The target was a VapC toxin family PIN domain ribonuclease from an unclassified Salinibacterium.

Target sequence: MILDAKTLVEYFDAGAEGHWSVAGEIEFVAEFEQLVVSPFVIAELEPLVRAKFSFEGWCAVLEELAGGAWTIAVVDAAHLAAMRQQLDTQCVDRNTSADASAAVLAAS

Starting minibinder sequence: MKTPEELERERRLKRYEIFNQPVIEKAGITREEREKMVDNSGNYLAFEKLLQPLVAEKLGRDINQ

The two are predicted to dock like this:
């Protein structure tokens, strides 16, 4: 499962309206496949978490993401080249680096 | 003074308090209950599995009769 920043915000915020549905889905999927997060998604996540909680809340999210339950994608030159190709295709309307990176990870 | 294990436990308690504060307040989740859930989970995913039924139980019994 490749995660985006919006889903991760709802996951880490137990006060969010969709929190329990998102948490249940993530917990179920984690039994069968890796939870994959791009570093570009993590960068997009920071301002959202800081706005919702605080800098301390962002530090807490980073600690949890680093805790081993999550697969953090490696971004190298090949990944960046693949992101550039995603932006060239007429079939993919991606606006952000996080979207392009997630599309690269989704392509097998 | 504190062991690495005790420090990590305290860090997890603090993290999950940040994530869950509105629910902790609304459902009246005690520190003892949170400590027990941390002690029986290895990460936030596992902690959430323990928290969900406790919140449902407290809100179903303690509010809106």
């Amino acid at each position: 499962m490749i995660l985006d920043a919006k889903t991760l915000v709802e996951y880490f915020d137990a006060g969010a309206e969709g929190h329990w549905s998102v948490a249940g889905e993530i917990e179920f999927v984690a039994e069968f496949e890796q939870l994959v997060v791009s570093p570009f998604v993590i960068a997009e996540l920071e301002p959202l978490v800081r706005a919702k909680f605080s800098f301390e809340g962002w530090c807490a999210v980073l600690e949890e993401l680093a805790g081993g339950a999550w697969t953090i994608a490696v971004v190298d030159a090949a990944h960046l080249a693949a992101m550039r190709q995603q932006l060239d295709t007429q079939c993919v309307d991606r606006n952000t680096s996080a979207d392009a990176s997630a599309a690269v990870l989704a392509a097998s | 003074m504190k062991t690495p294990e005790e420090l990590e436990r305290e860090r997890r308690l603090k993290r999950y308090e940040i994530f869950n504060q509105p629910v902790i307040e609304k459902a009246g989740i005690t520190r003892e209950e949170r400590e027990k859930m941390v002690d029986n989970s290895g990460n936030y995913l596992a902690f959430e599995k323990l928290l969900q039924p406790l919140v449902a139980e407290k809100l179903g019994r303690d509010i809106n009769q």

All structures and outcomes described here were computed, and none was measured in the laboratory.

Trial 1 combined p.Val23Glu and p.Tyr44Phe in the binder. Val23 lay against target Ala14 and Trp20, and Tyr44 against target Tyr11, Phe12 and Glu64. In this mutant, predicted binding was greatly diminished, and the starting sequence remained the working design. No reliable binding arrangement emerged, possibly because glutamate brought a charge into a nonpolar contact.

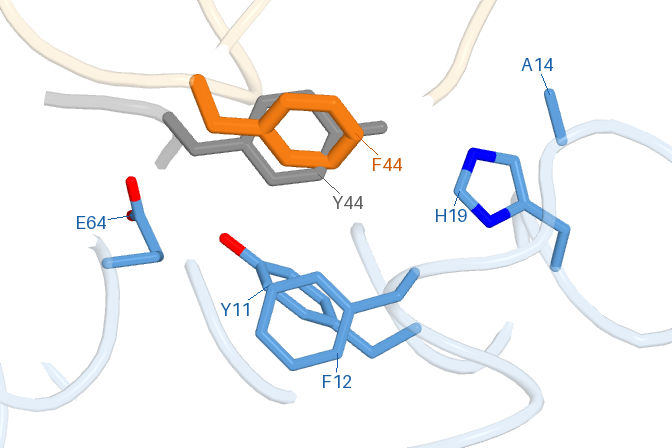
Binder p.Tyr44Phe, with the old side chain in gray, the new one in orange, and target residues, including Tyr11, Phe12 and Glu64, in blue. Only one of the repeated predictions is pictured each time, with dashes for its possible hydrogen bonds; the description keeps to bonds found in a majority of the models.

Trial 2 paired p.Tyr16Lys with p.Leu51Ile. Binder Tyr16 formed a hydrogen bond with target Glu64, while Leu51 rested on the target's Trp20. The change was predicted to hurt binding severely. The binder could not be placed with confidence, so the effects of losing the phenol and reshaping the leucine could not be separated.

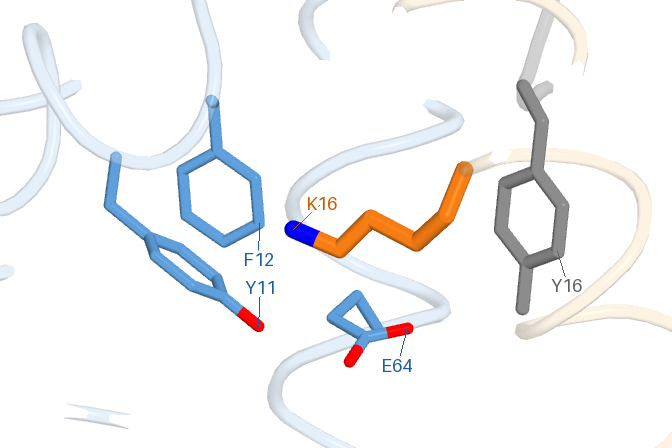
Binder p.Tyr16Lys beside target Tyr11, Phe12 and Glu64.

Trial 3 introduced p.Tyr16Phe, p.Leu45Phe, p.Lys49Leu and p.Leu51Pro. On the target, the original residues had engaged, respectively, Glu64; Tyr11 and Glu27; Glu27 and Glu31; and Trp20. Had these substitutions been adopted, the target was expected to be held far more weakly. The complex was poorly defined; proline may have disturbed the binder's third helix, and the groups that bonded to target Glu64 and Glu31 were also gone.

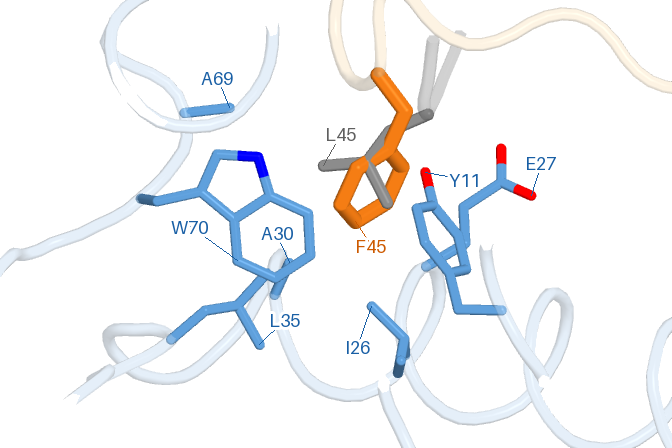
Binder p.Leu45Phe among target Tyr11, Ile26, Glu27 and Trp70.

Trial 4 tested p.Leu45Ile and p.Glu48Gln. Binder Leu45 touched target Tyr11 and Glu27, with a backbone hydrogen bond to the former, while binder Glu48 bonded to target His19 and leaned on Trp20. The pair raised predicted affinity and entered the working design. Ile45 lacked the backbone bond but additionally reached target Ile26 and Trp70, Gln48 kept the His19 bond, and binder Tyr16 settled against target Glu64. Broader nonpolar packing and removal of a negative charge near target Glu27 could each have contributed.

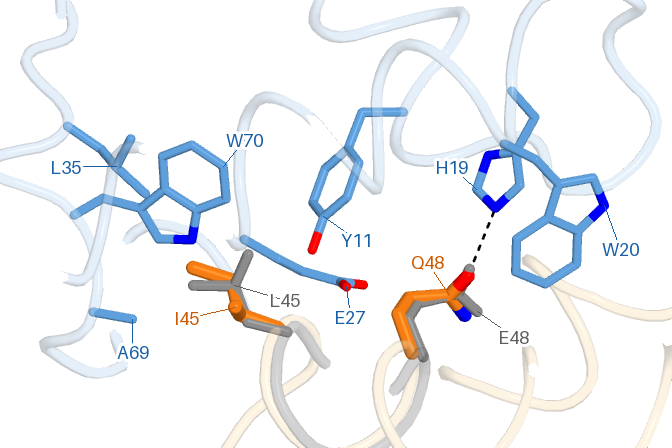
Binder p.Leu45Ile and p.Glu48Gln with target Tyr11, His19, Trp20, Glu27 and Trp70.

Trial 5 made p.Arg15Tyr and p.Gln48Phe. Binder Arg15 lay over target Ala60 and formed salt bridges with Glu63 and Glu64, and Gln48 bonded to the target's His19. Following these substitutions, the binder was predicted to bind much more weakly. No credible pose was found, perhaps because aromatic rings could replace neither the positive charge nor the hydrogen-bonding amide.

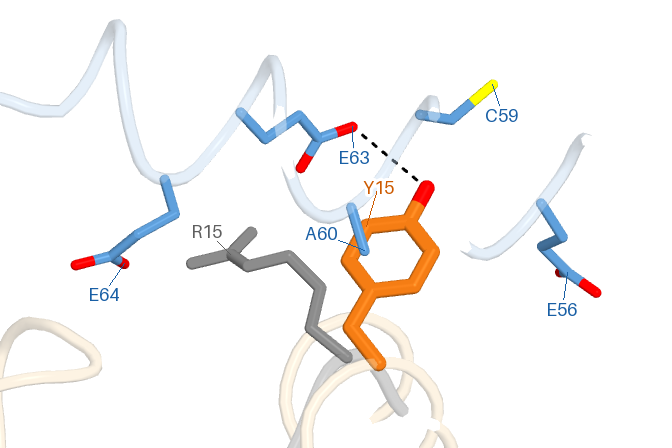
Binder p.Arg15Tyr near target Ala60, Glu63 and Glu64.

Trial 6 joined p.Met37Leu and p.Asn40Glu, at second-helix positions without persistent target contacts, to the reversions p.Ile45Leu and p.Gln48Glu. Ile45 had met target Tyr11, Ile26, Glu27 and Trp70, and Gln48 target His19. The computed verdict was that binding had worsened greatly. Leu45 now touched target Tyr11, Leu35 and Trp70, and binder Leu51 left target Trp20. Glu48 retained the His19 bond but sat close to target Glu27, suggesting that charge repulsion was part of the cost.

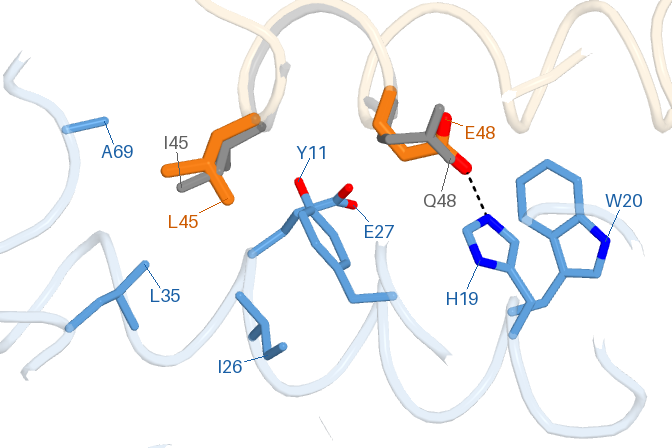
Binder p.Ile45Leu and p.Gln48Glu with target Tyr11, His19, Glu27 and Leu35.

Trial 7 comprised p.Arg15Ser, p.Tyr16Leu, p.Asn43Arg and p.Gln48Leu. Binder Arg15 and Tyr16 together engaged target Glu63 and Glu64, the loop residue Asn43 touched target Ala69, and Gln48 bonded to target His19. The mutant's modelled binding was sharply diminished. Its position was uncertain, plausibly because several polar anchors had been removed at once.

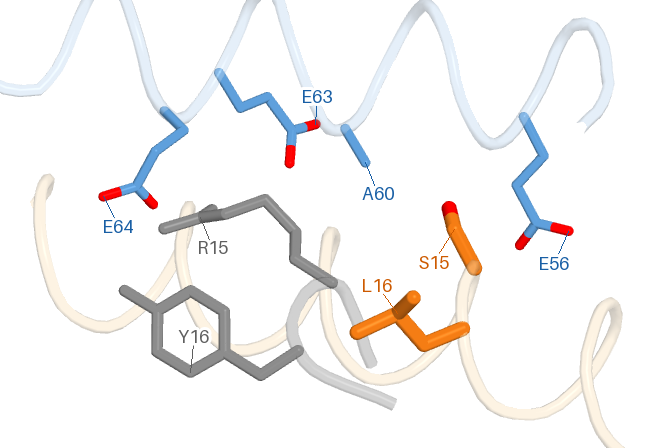
Binder p.Arg15Ser and p.Tyr16Leu, superimposed on the working design's pose, near target Glu63 and Glu64.

Trial 8 brought together p.Arg11Gln, p.Arg15Tyr, p.Asn43Ala and p.Ile45Val. Binder Arg11 had no consistent partner, whereas Arg15 paired with the target's glutamates, Asn43 met target Ala69, and Ile45 occupied the patch around target Ile26. These changes were predicted to hurt binding badly. No dependable complex resulted; lost salt bridges and the shorter reach of valine were possible causes.

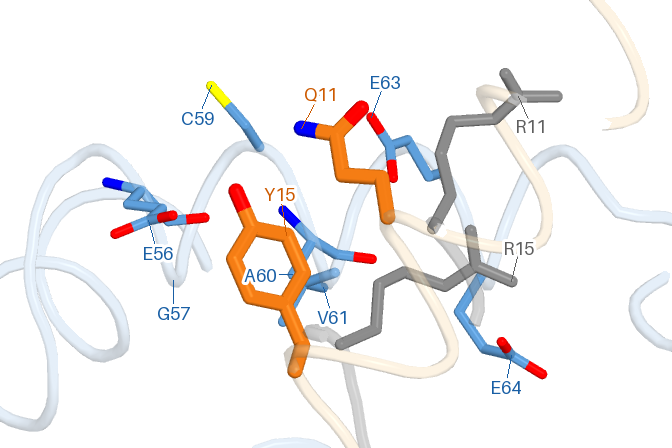
Binder p.Arg15Tyr and p.Arg11Gln, overlaid on the working design's pose, near target Glu56, Glu63 and Glu64.

Trial 9 coupled p.Phe19Lys with p.Ile45Leu. Binder Phe19 nestled among target Phe12, Phe53, Ala60 and Val61 and shared a main-chain hydrogen bond with target Ala14; Ile45 covered the patch around target Ile26. With this pair adopted, the target would be held far more weakly, according to the prediction. The binder found no clear position, and a charged lysine probably suited the nonpolar pocket poorly.

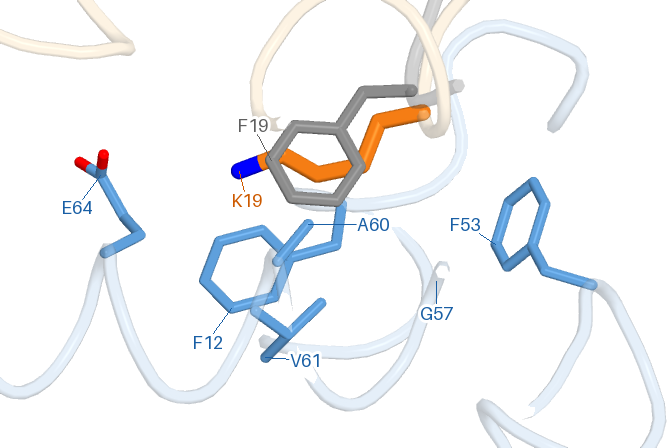
Binder p.Phe19Lys among target Phe12, Phe53, Ala60 and Val61.

Trial 10 applied p.Ile18Val, p.Leu51Glu, p.Gln52Lys and p.Val55Glu. Binder Ile18 touched target Phe53 and Glu56, Leu51 and Gln52 both met target Trp20, and Val55 had no lasting contact. The set lowered computed affinity substantially. Although no trustworthy structure was available, adding carboxylates near the tryptophan on an already acidic target face seemed unfavorable, and valine offered less packing surface than isoleucine.

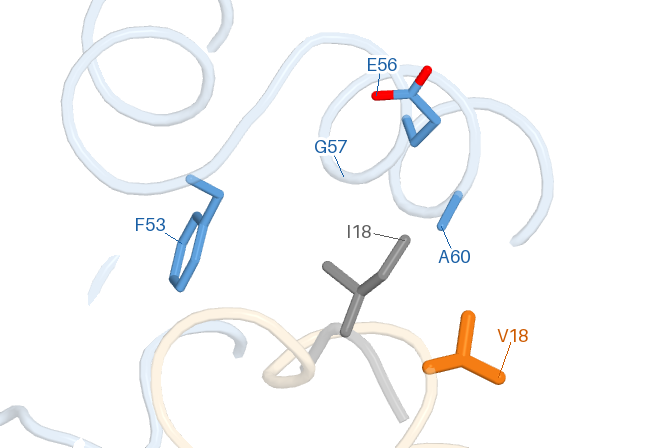
Binder p.Ile18Val beside target Phe53, Glu56 and Gly57.

Trial 11 examined p.Arg15Lys and p.Pro22Tyr. Binder Arg15 bridged target Glu63 and Glu64, and Pro22 sat against target Gly15. After these substitutions, the binder was expected to bind far more weakly, and its placement was unresolved. Lysine preserved the charge but may have lacked arginine's bridging geometry; alternatively, tyrosine may have been too bulky for the close approach to glycine.

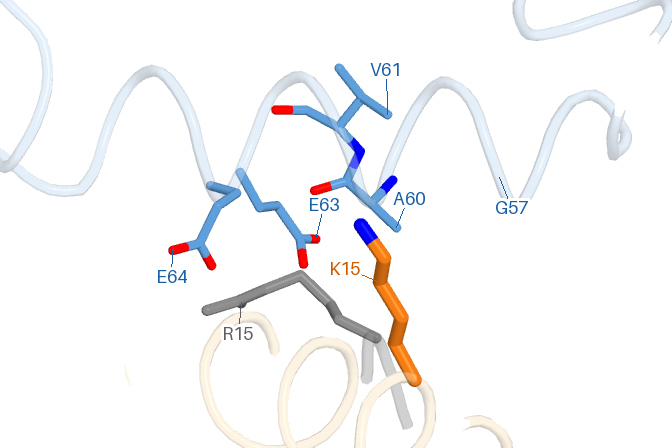
Binder p.Arg15Lys, superimposed on the working design's pose, with target Ala60, Glu63 and Glu64.

Trial 12 combined p.Phe19Leu and p.Val23Lys. Binder Phe19 filled the pocket by target Phe12 and Val61, while Val23 contacted target Ala14 and Trp20. The verdict on predicted binding was a large deterioration. No convincing pose emerged. Leucine may have underfilled the pocket, and lysine, like glutamate earlier, put a charge at the apparently nonpolar position 23.

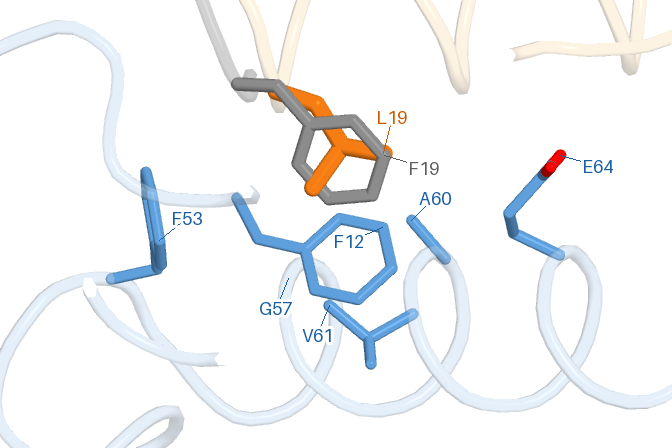
Binder p.Phe19Leu among target Phe12, Phe53, Ala60 and Val61.

Trial 13 placed p.Arg15Tyr and p.Ile18Tyr in the binder's first helix, where Arg15 faced target Glu63 and Glu64 and Ile18 faced target Phe53 and Glu56. Predicted binding of this mutant was strongly diminished. Its geometry remained uncertain, but the two rings may have crowded the interface while sacrificing arginine's salt bridges.

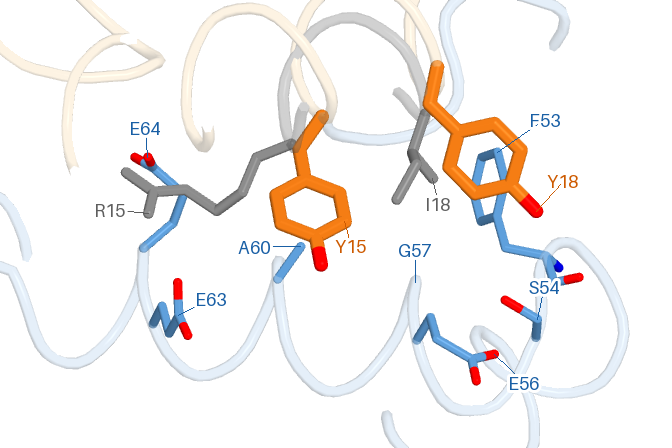
Binder p.Arg15Tyr and p.Ile18Tyr with target Phe53, Glu56, Glu63 and Glu64.

Trial 14 paired p.Ile45Leu with p.Gln48Arg, altering the binder residues that met the target's Ile26 patch and His19, respectively. The change hurt predicted binding, though less severely than in the preceding trial. Arg48 kept the His19 bond and gained a salt bridge to target Glu27, but Leu45 touched only target Leu35, and binder Tyr16 lost its hold on target Glu64. These losses appeared to outweigh the new charge pair.

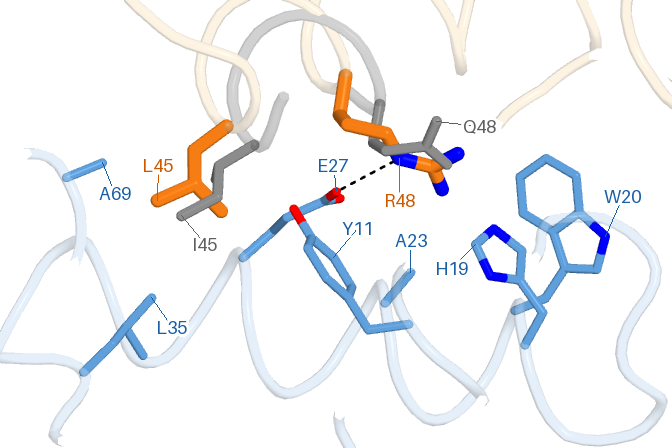
Binder p.Ile45Leu and p.Gln48Arg with target Tyr11, His19, Glu27 and Leu35.

Trial 15 tested p.Gln48Glu and p.Lys49Gln. Binder Gln48 bonded to target His19, while Lys49 lay along target Glu27 and formed a salt bridge with Glu31. Were the pair adopted, the predicted hold on the target would be much weaker. Glu48 still bonded to His19, but Gln49 only grazed target Trp20 and Glu27, and binder Tyr16, Ile18 and Pro22 lost interactions. Adding a negative charge while removing a positive one probably suited this acidic surface poorly.

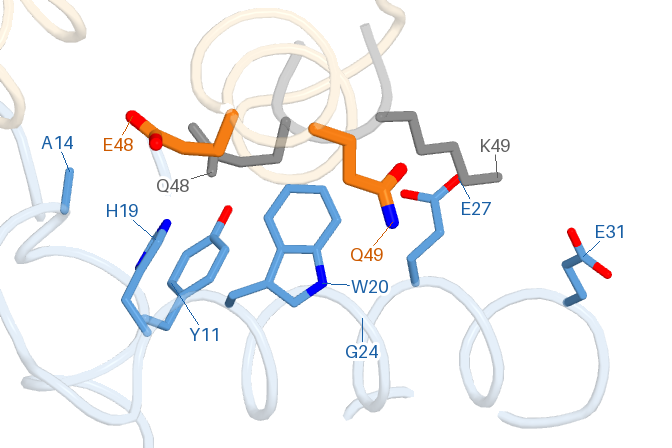
Binder p.Gln48Glu and p.Lys49Gln with target His19, Trp20, Glu27 and Glu31.

Trial 16 introduced p.Tyr16Arg and p.Val23Ala. Binder Tyr16 both packed against and bonded to target Glu64, and Val23 touched target Ala14 and Trp20. The effect was a steep fall in modelled affinity, with no well-defined complex. Arginine could in principle have paired with the glutamate, so loss of the ring's shape or of valine's nonpolar bulk may have mattered more than charge.

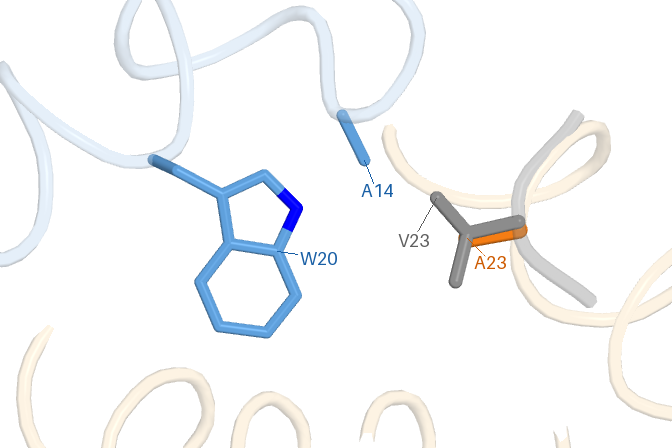
Binder p.Val23Ala beside target Ala14 and Trp20.

Trial 17 made p.Gln52Lys and p.Ile63Leu. Binder Gln52 rested on target Trp20, whereas Ile63, in the terminal loop, had no stable contact. Following these substitutions, the binder was predicted to bind more strongly, and both joined the working design. Lys52 stayed on Trp20, which binder Leu63 and Val55 now also reached, although Ile45 drew away from target Glu27 and Trp70. Fuller enclosure of the tryptophan and added positive charge were both plausible explanations.

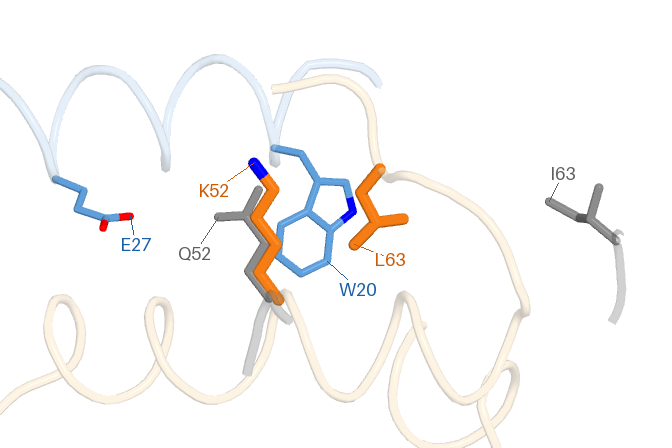
Binder p.Gln52Lys and p.Ile63Leu with target Trp20 and Glu27.

Trial 18 comprised p.Glu17Asp, p.Lys36Ala, p.Tyr44Phe and p.Ala46Gly. Of these binder positions, only Tyr44 consistently met the target, packing against its Tyr11, Phe12 and Glu64 and hydrogen-bonding to the Phe12 backbone. The computed verdict was improved binding, and the set was carried forward. Phe44 gave up that bond but kept the packing and its own backbone bond to Glu64. Binder Ile45 gained a backbone bond to target Tyr11 and returned to target Glu27, with which binder Lys49 formed a salt bridge. Meanwhile, binder Lys14 parted from target Glu56, and Val55 from target Trp20. The third helix may have seated more favorably, but no single substitution could be credited.

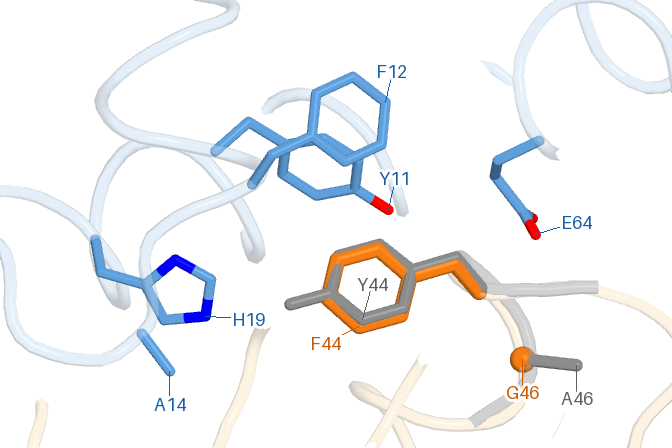
Binder p.Tyr44Phe and p.Ala46Gly with target Tyr11, Phe12 and Glu64.

The best design overall thus carried p.Glu17Asp, p.Lys36Ala, p.Tyr44Phe, p.Leu45Ile, p.Ala46Gly, p.Glu48Gln, p.Gln52Lys and p.Ile63Leu. Its interface was modelled with confidence, and its predicted binding was far better than that of the starting design.

Final sequence: MKTPEELERERRLKRYDIFNQPVIEKAGITREEREAMVDNSGNFIGFQKLLKPLVAEKLGRDLNQ

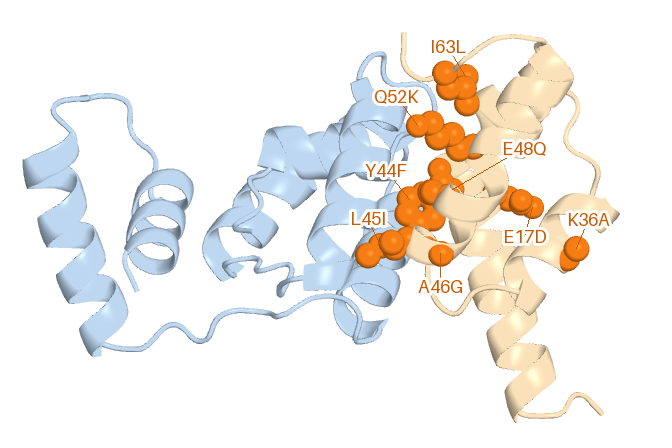
The final complex, with the target in pale blue, the binder in pale orange, and side chains differing from the start as orange spheres.

Because every trial changed several residues, the preferences of individual positions remained inferences. On the binder's first helix, the predictions favored arginine at 15 and tyrosine at 16 opposite target Glu63 and Glu64, and phenylalanine at 19 in the pocket of target Phe12, Ala60 and Val61. They also favored keeping the compact nonpolar Ile18, Pro22 and Val23 against target Phe53, Gly15 and Trp20, respectively.

On the third helix, they favored an aromatic ring at 44, whose hydroxyl was dispensable, isoleucine at 45 toward target Ile26, a neutral amide at 48 for target His19, and lysine at 49 near target Glu27. Target Trp20 was best served by the aliphatic surfaces of binder Val23, Leu51, Lys52 and Leu63. The predictions disfavored combinations that replaced binder Arg15 or Tyr16, put charges at 19, 23 or 51, placed proline within the third helix, or restored an acid at 48 beside the target's glutamates.